User: My starting design is a nanobody against a bacterial NTF2 enzyme family protein. How does it sit?

Target: MSIPQDPVEAQLQAYNARDVDAFMACYTDDCVVEDGDGTRMMAGSEQMRERYAALFAGSPHLHCTLVTRIRVGEHVMDEERISGRLGTPEGETRHAVAVYKLRGDKICHVRFYRDQQKWR

Nanobody: EVQLVESGGGLVQPGRSLTLSCAASGFAVSDYAMGWYRQAPGKQRELVAAILSDSISYADSVKGRFTISRDNAKNSIYLQMNSLRPEDTALYYCARLRVRFWFISVDVWGQGTQVTVSS

Predicted complex (target, then binder):
């Protein structure tokens, strides 16, 4: 088993393994997650752990496919296609870009840009 | 107003069963993702079972022992808990879920019902 060399790749591997401990190890305790318009979706490792653990427990077929990765300074931009979230039809994928800001060897900020979607 | 009210908690011996109920008001349970969380002392709340439309999922720690179900006529969800273990001791919360692009969040919490499993 190889040890992931950067937190963005490591959290992607953890996400696809639905391993919340490995996932959260890639993030700072004060990490902030925002939607594309700057709306804060969550802040801090406690809230983030709860919500990602719920996603993993609720989504046994969850998978994120990396399409493109761009690195510019302390930022990493991942173009992704995601499938298998709770209640979604087999084969349905959603398209997004996640913009990660690094601080040291961990992620401290994420902003998600996603396709237009009717959310409930 | 939107409300979730849990009931059915109690003190039980290991190996026994309990059924938790959650009555919803102000919205139809059939229109939302719904779930059960639990919080053991000193631990973070964790999702143990979820239902959305025909999709049901369980945390690994409860698979095969717990069953979530929904009764649309009574606007309620249930958690049947079999083969209870001391580590199932927790405050159990009904929740209305929001399945987000990247995570699951809760937009309505119940007040919780205590389940204590002890010999």

Reply: The structures here are computed, so read every effect on binding as a prediction too. Numbering is sequential along each chain, with no antibody scheme.

The binder's CDR3 lays F101, W102, F103 and I104 across a largely nonpolar surface that includes target M41, L55, I82 and F112. CDR2 meets the target loop at L86 and G87, and framework R45 forms a salt bridge with target E50. This design is our first template, the running best against which each variant is compared.

User: What do the binder substitutions F101W and W102S do together?

Reply: Both original rings touch target I82 and A96, among other residues. The modelled interaction gets much weaker, with no reliable pose. Enlarging one ring while removing its neighbour may spoil the fit.

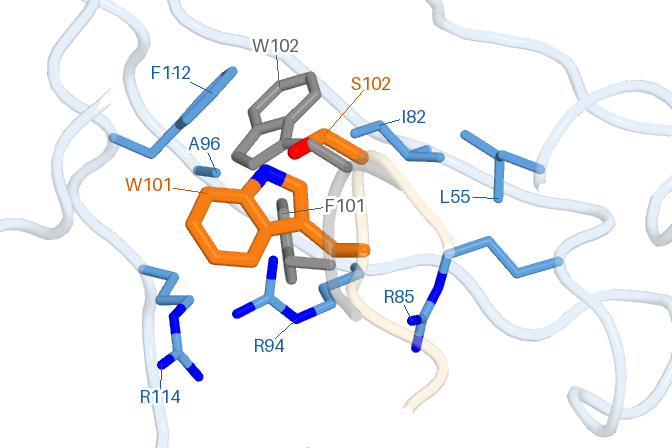
F101W and W102S near target I82, A96 and F112, with old side chains gray, new ones orange and target residues blue. Here and below, any dashes link polar atoms that lie close in one sampled model; some don't hold up in repeat predictions, and the text doesn't count them.

User: What about I104L?

Reply: I104 rests against target A54, L55 and L86 and shares a backbone hydrogen bond with target R51. The predicted effect is strongly negative, and the binder's placement becomes uncertain. Leucine is similarly hydrophobic, so branching may matter.

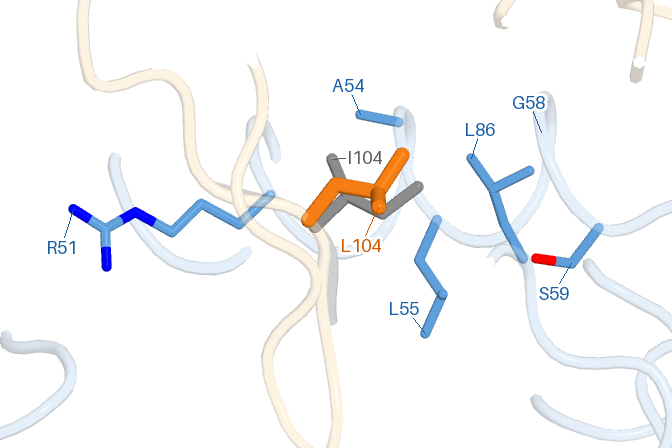
I104L beside target A54, L55 and L86.

User: And F101Y?

Reply: F101 contacts target I82, R94, H95, A96, R114 and W119. Predicted binding is essentially unchanged, so the template stays. Tyrosine keeps those contacts and hydrogen-bonds to the backbone of target R94 and A96, perhaps only repaying the cost of taking its hydroxyl out of water.

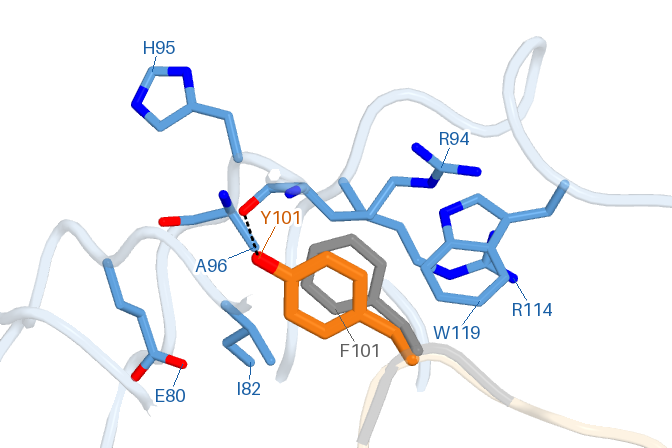
F101Y among target R94, A96 and R114.

User: Suppose I combine L52I with F101H?

Reply: L52 in CDR2 leans on target L86 and G87, while F101 covers the patch around target A96. This is a far poorer predicted binder. No dependable pose emerges, and either substitution could be responsible.

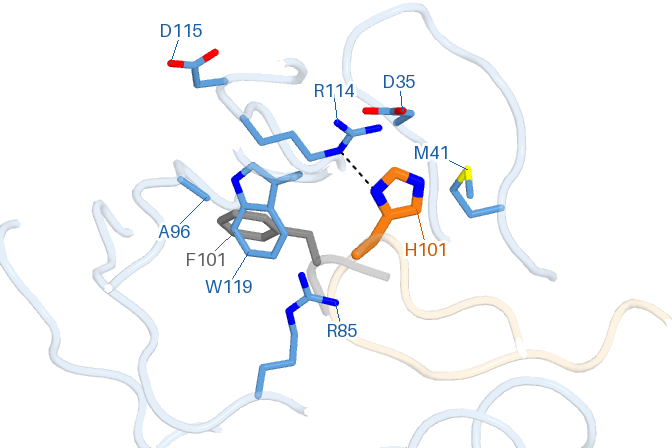
F101H near target A96, R114 and W119.

User: How about W102S with I104L?

Reply: W102 touches target I82, A96 and F112, and I104 lies against the target helix at A54 and L55. The modelled interaction weakens sharply, leaving no trustworthy placement. Disturbing both nonpolar contacts probably unseats CDR3.

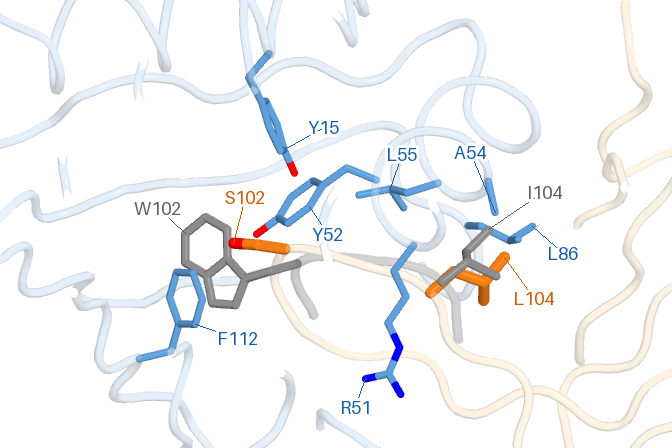
W102S and I104L with target L55, L86 and F112.

User: What does I104Y do?

Reply: Isoleucine spans target A54, L55 and L86, and replacing it has a large negative predicted effect. Tyrosine keeps those neighbours and hydrogen-bonds to target S59 and the L86 backbone, but framework Y37 and Q44 lose contacts with the target helix. The larger ring may push the framework away.

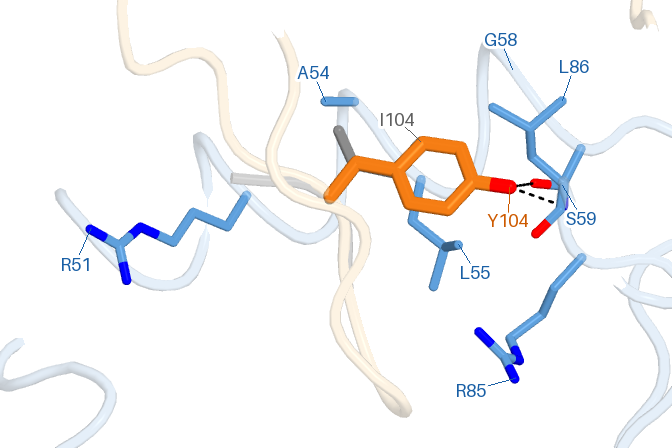
I104Y near target L55, S59 and L86.

User: And W102S alone?

Reply: This removes the ring lying on target I82, A96 and F112, and gives a poorer predicted binder. Serine retains only target F112, which binder F101 now also touches, so lost packing is the likely cause. The earlier pairs fared worse, suggesting that F101W and I104L each added harm.

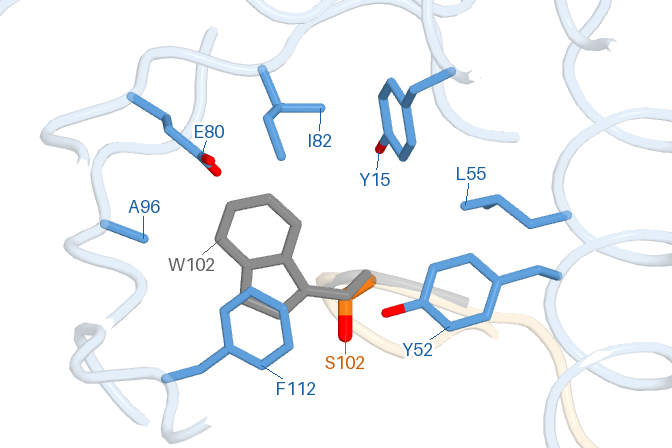
W102S facing target I82, A96 and F112.

User: What happens with V99H?

Reply: V99 in CDR3 sits against target L86. The modelled interaction becomes much weaker, with no convincing pose. A larger, polar ring may fit badly beside that leucine.

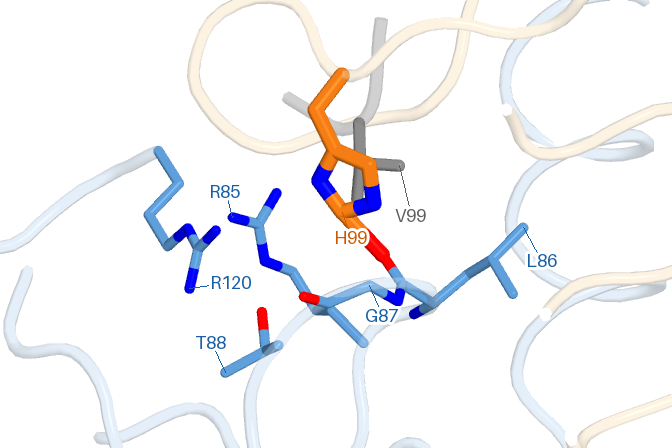
V99H beside target R85, L86 and G87.

User: What about W102H?

Reply: Tryptophan covers target I82, A96 and F112 without a hydrogen bond. The predicted effect is positive, and W102H enters the template. Histidine keeps target I82 and F112, adds Y52 and hydrogen-bonds to E80. A compact polar ring seems to suit a nonpolar site that also holds a carboxylate.

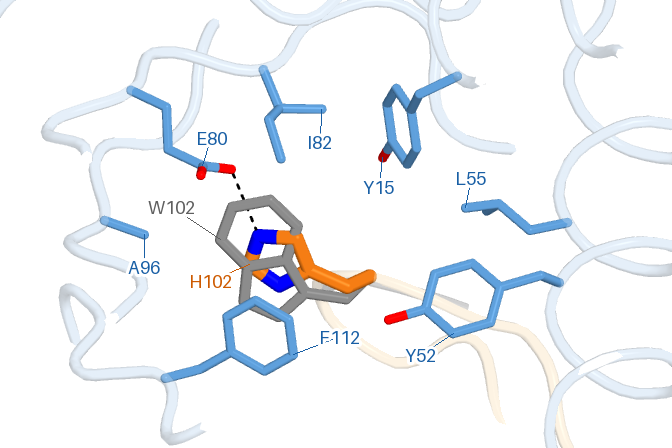
W102H among target Y52, E80, I82 and F112.

User: How does A59W fare?

Reply: A59 in CDR2 only grazes target A57. The variant is a much poorer predicted binder. Tryptophan merely brushes target G58, while binder I104 loses target L86, suggesting that the bulk shifts the binder.

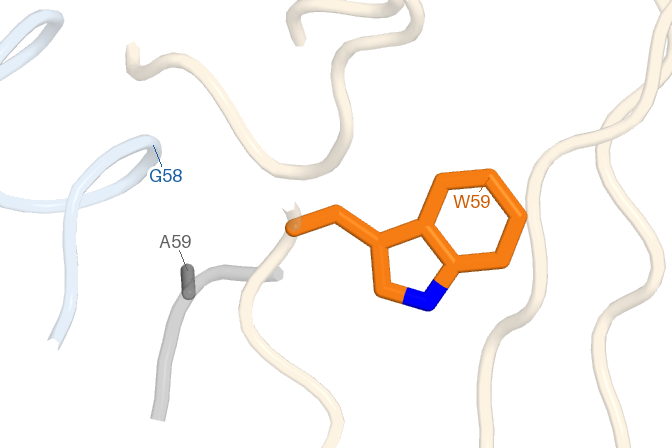
A59W near target G58, with the old binder laid onto the new pose.

User: And R100Y together with I104L?

Reply: R100 in CDR3 hydrogen-bonds through its backbone to target R85 and lies near the like-charged target R114. I104 contacts target R51, A54, L55 and L86. The modelled interaction gets weaker. Leucine keeps isoleucine's contacts here, but tyrosine trades the R85 bond for packing against target M41, and binder V99 loses target L86. Neither substitution can be blamed alone.

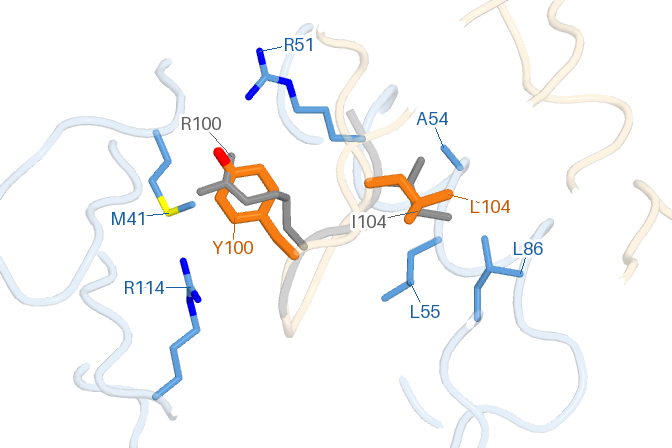
R100Y and I104L with target M41, L55, L86 and R114.

User: How about S55A with L97F?

Reply: S55 in CDR2 lightly brushes target L86 and G87, and L97 in CDR3 just reaches target L86. The result is a far poorer predicted binder that cannot be placed reliably. Losing a hydroxyl or adding a ring beside that target loop might upset the fit, but the two effects cannot be told apart.

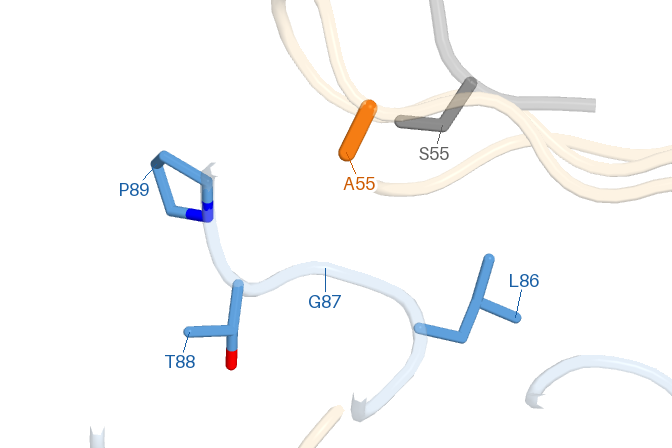
S55A near target L86, G87 and T88.

User: What does Y58R do?

Reply: Y58 in CDR2 makes only glancing contact with target A57. The predicted effect is negative. Arginine touches the same residue just as lightly, so the contacts do not explain the loss.

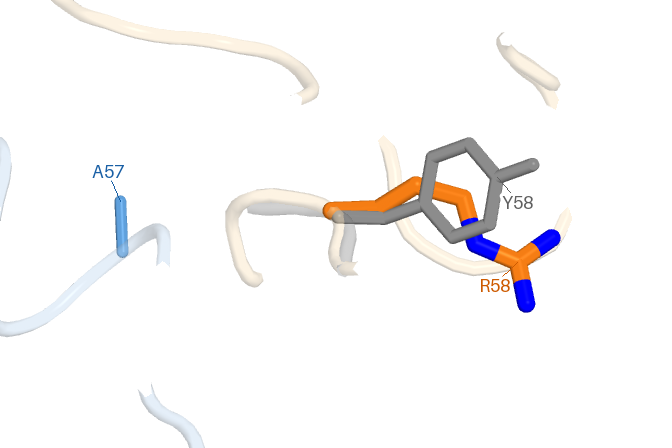
Y58R beside target A57.

User: Suppose I pair S57G with R100H?

Reply: S57 in CDR2 touches target G58 and P60 and hydrogen-bonds to the G58 backbone, while R100 remains near target R114. The modelled interaction gets stronger, and both substitutions join the template. H100 keeps the backbone bond to target R85. Glycine makes little contact itself, but binder S55 now engages target L86 and G87, and binder Y58 gains a backbone bond to target A57. Closer seating of CDR2 and reduced charge repulsion are both plausible, though their shares cannot be separated.

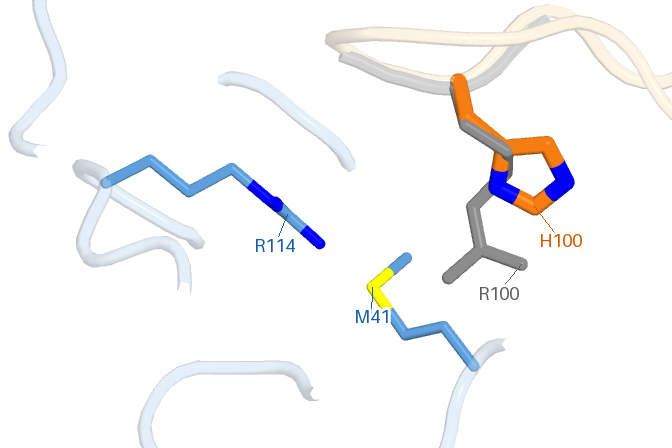
R100H near target M41 and R114.

User: What about F103P?

Reply: F103 lies against target M41, M42, R51 and Y52. Proline makes a far poorer predicted binder. It loses target M41, and its constrained backbone may also distort CDR3.

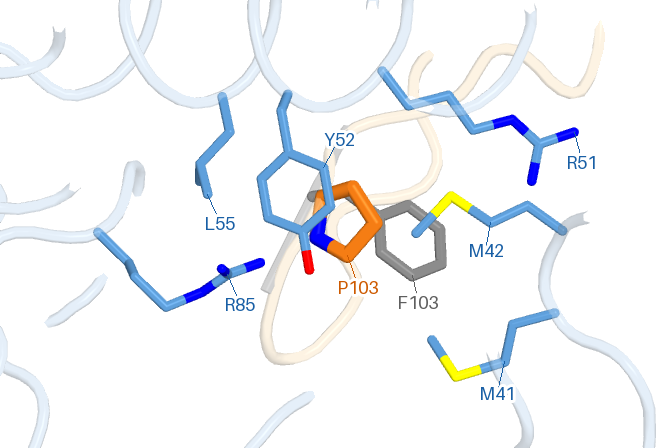
F103P among target M41, M42, R51 and Y52.

User: And S55H?

Reply: S55 touches target L86 and hydrogen-bonds to the G87 backbone. The predicted effect is about neutral, so serine stays. Histidine rests on target G87 instead, apparently an even exchange.

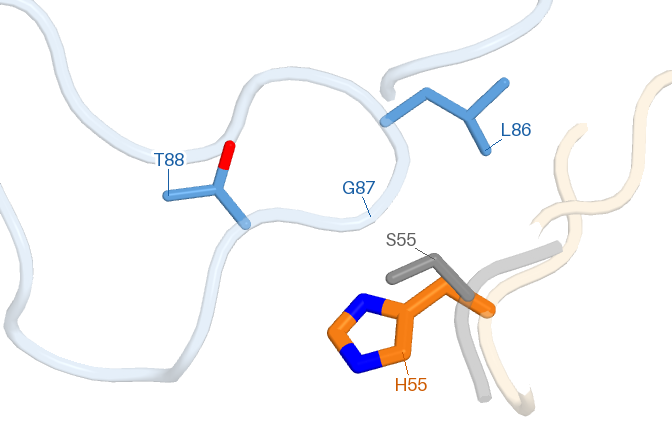
S55H beside target L86, G87 and T88.

User: How does F101T fare?

Reply: F101 now covers target I82, R94, H95, A96 and R114. This variant is a better predicted binder and becomes the template. Threonine touches only target R114, while binder H102 loses target Y52 but gains a backbone hydrogen bond to target Y15. The smaller residue may let the loop settle more favorably.

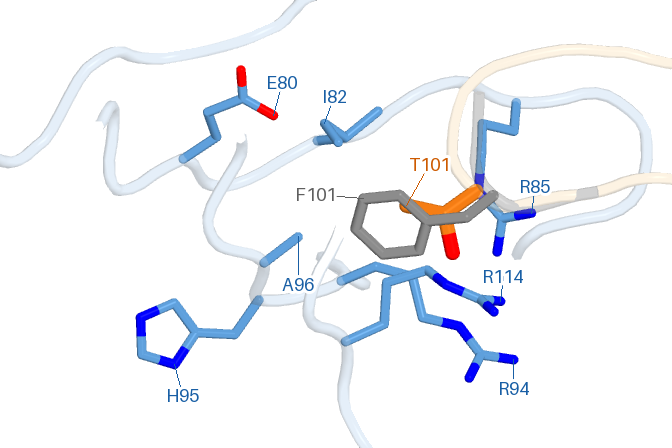
F101T near target I82, A96 and R114.

User: What happens with G57Y?

Reply: G57 skims target A57, G58, P60 and L86. The modelled interaction gets far weaker. Tyrosine presses on target A57 and G58 and the framework gains contacts, but binder A50, L52 and S55 each lose one with target L86 or G87. The ring probably props CDR2 away from that loop.

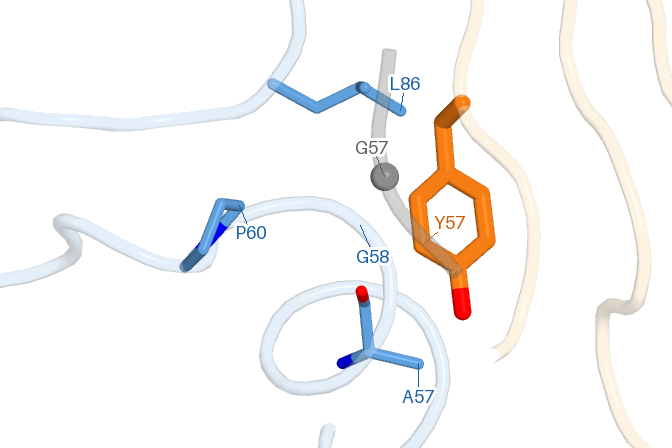
G57Y with target A57, G58, P60 and L86.

User: And A50M?

Reply: A50 in CDR2 sits against target L86. The predicted effect is strongly negative. Methionine reaches target A54 and G58 instead, and despite added framework contacts, binder L52 loses target G87 and binder S55 lets go of the same loop. Again, bulk seems to displace CDR2.

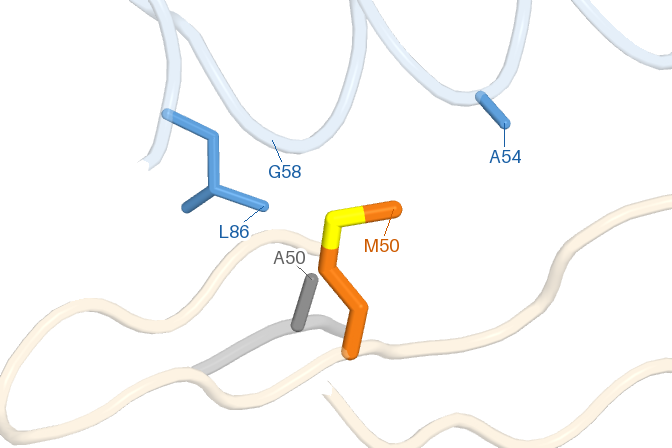
A50M near target A54, G58 and L86.

User: Which design comes out best overall?

Reply: The template carrying S57G, R100H, F101T and W102H is a far better predicted binder than the start, with a confidently modelled interface.

Its sequence: EVQLVESGGGLVQPGRSLTLSCAASGFAVSDYAMGWYRQAPGKQRELVAAILSDSIGYADSVKGRFTISRDNAKNSIYLQMNSLRPEDTALYYCARLRVHTHFISVDVWGQGTQVTVSS

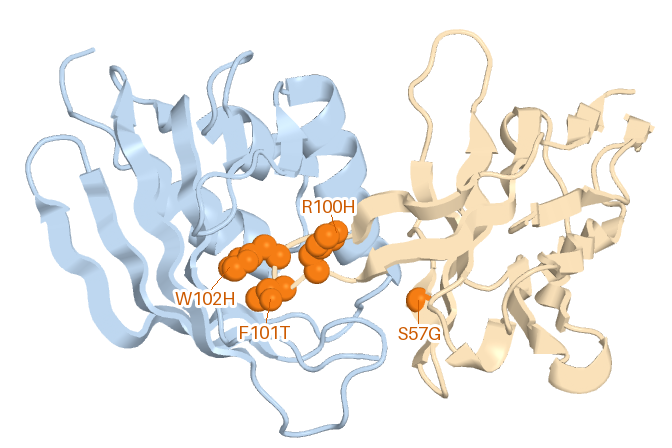
The whole final complex, with the target pale blue, the binder pale orange and side chains that differ from the start as orange spheres.

User: So what does this target want from a binder?

Reply: The predictions favor a CDR3 that combines packing with well-placed polar groups: histidine at 102 reaching target E80, phenylalanine at 103 against target M41 and M42, and isoleucine at 104 on target A54 and L55. With H102 present, position 101 does better with threonine than phenylalanine. Histidine at 100 and glycine at 57 are favored as a pair.

They also favor a CDR2 lying close to target L86 and G87 through binder A50, L52 and S55, supported by V99 from CDR3, while framework R45 pairs with target E50. They argue against bulky residues at binder positions 50, 57, 59, 99 and 104, arginine at 58, serine at 102 and proline at 103. A new contact appears to help little if it pulls the binder away from its existing ones.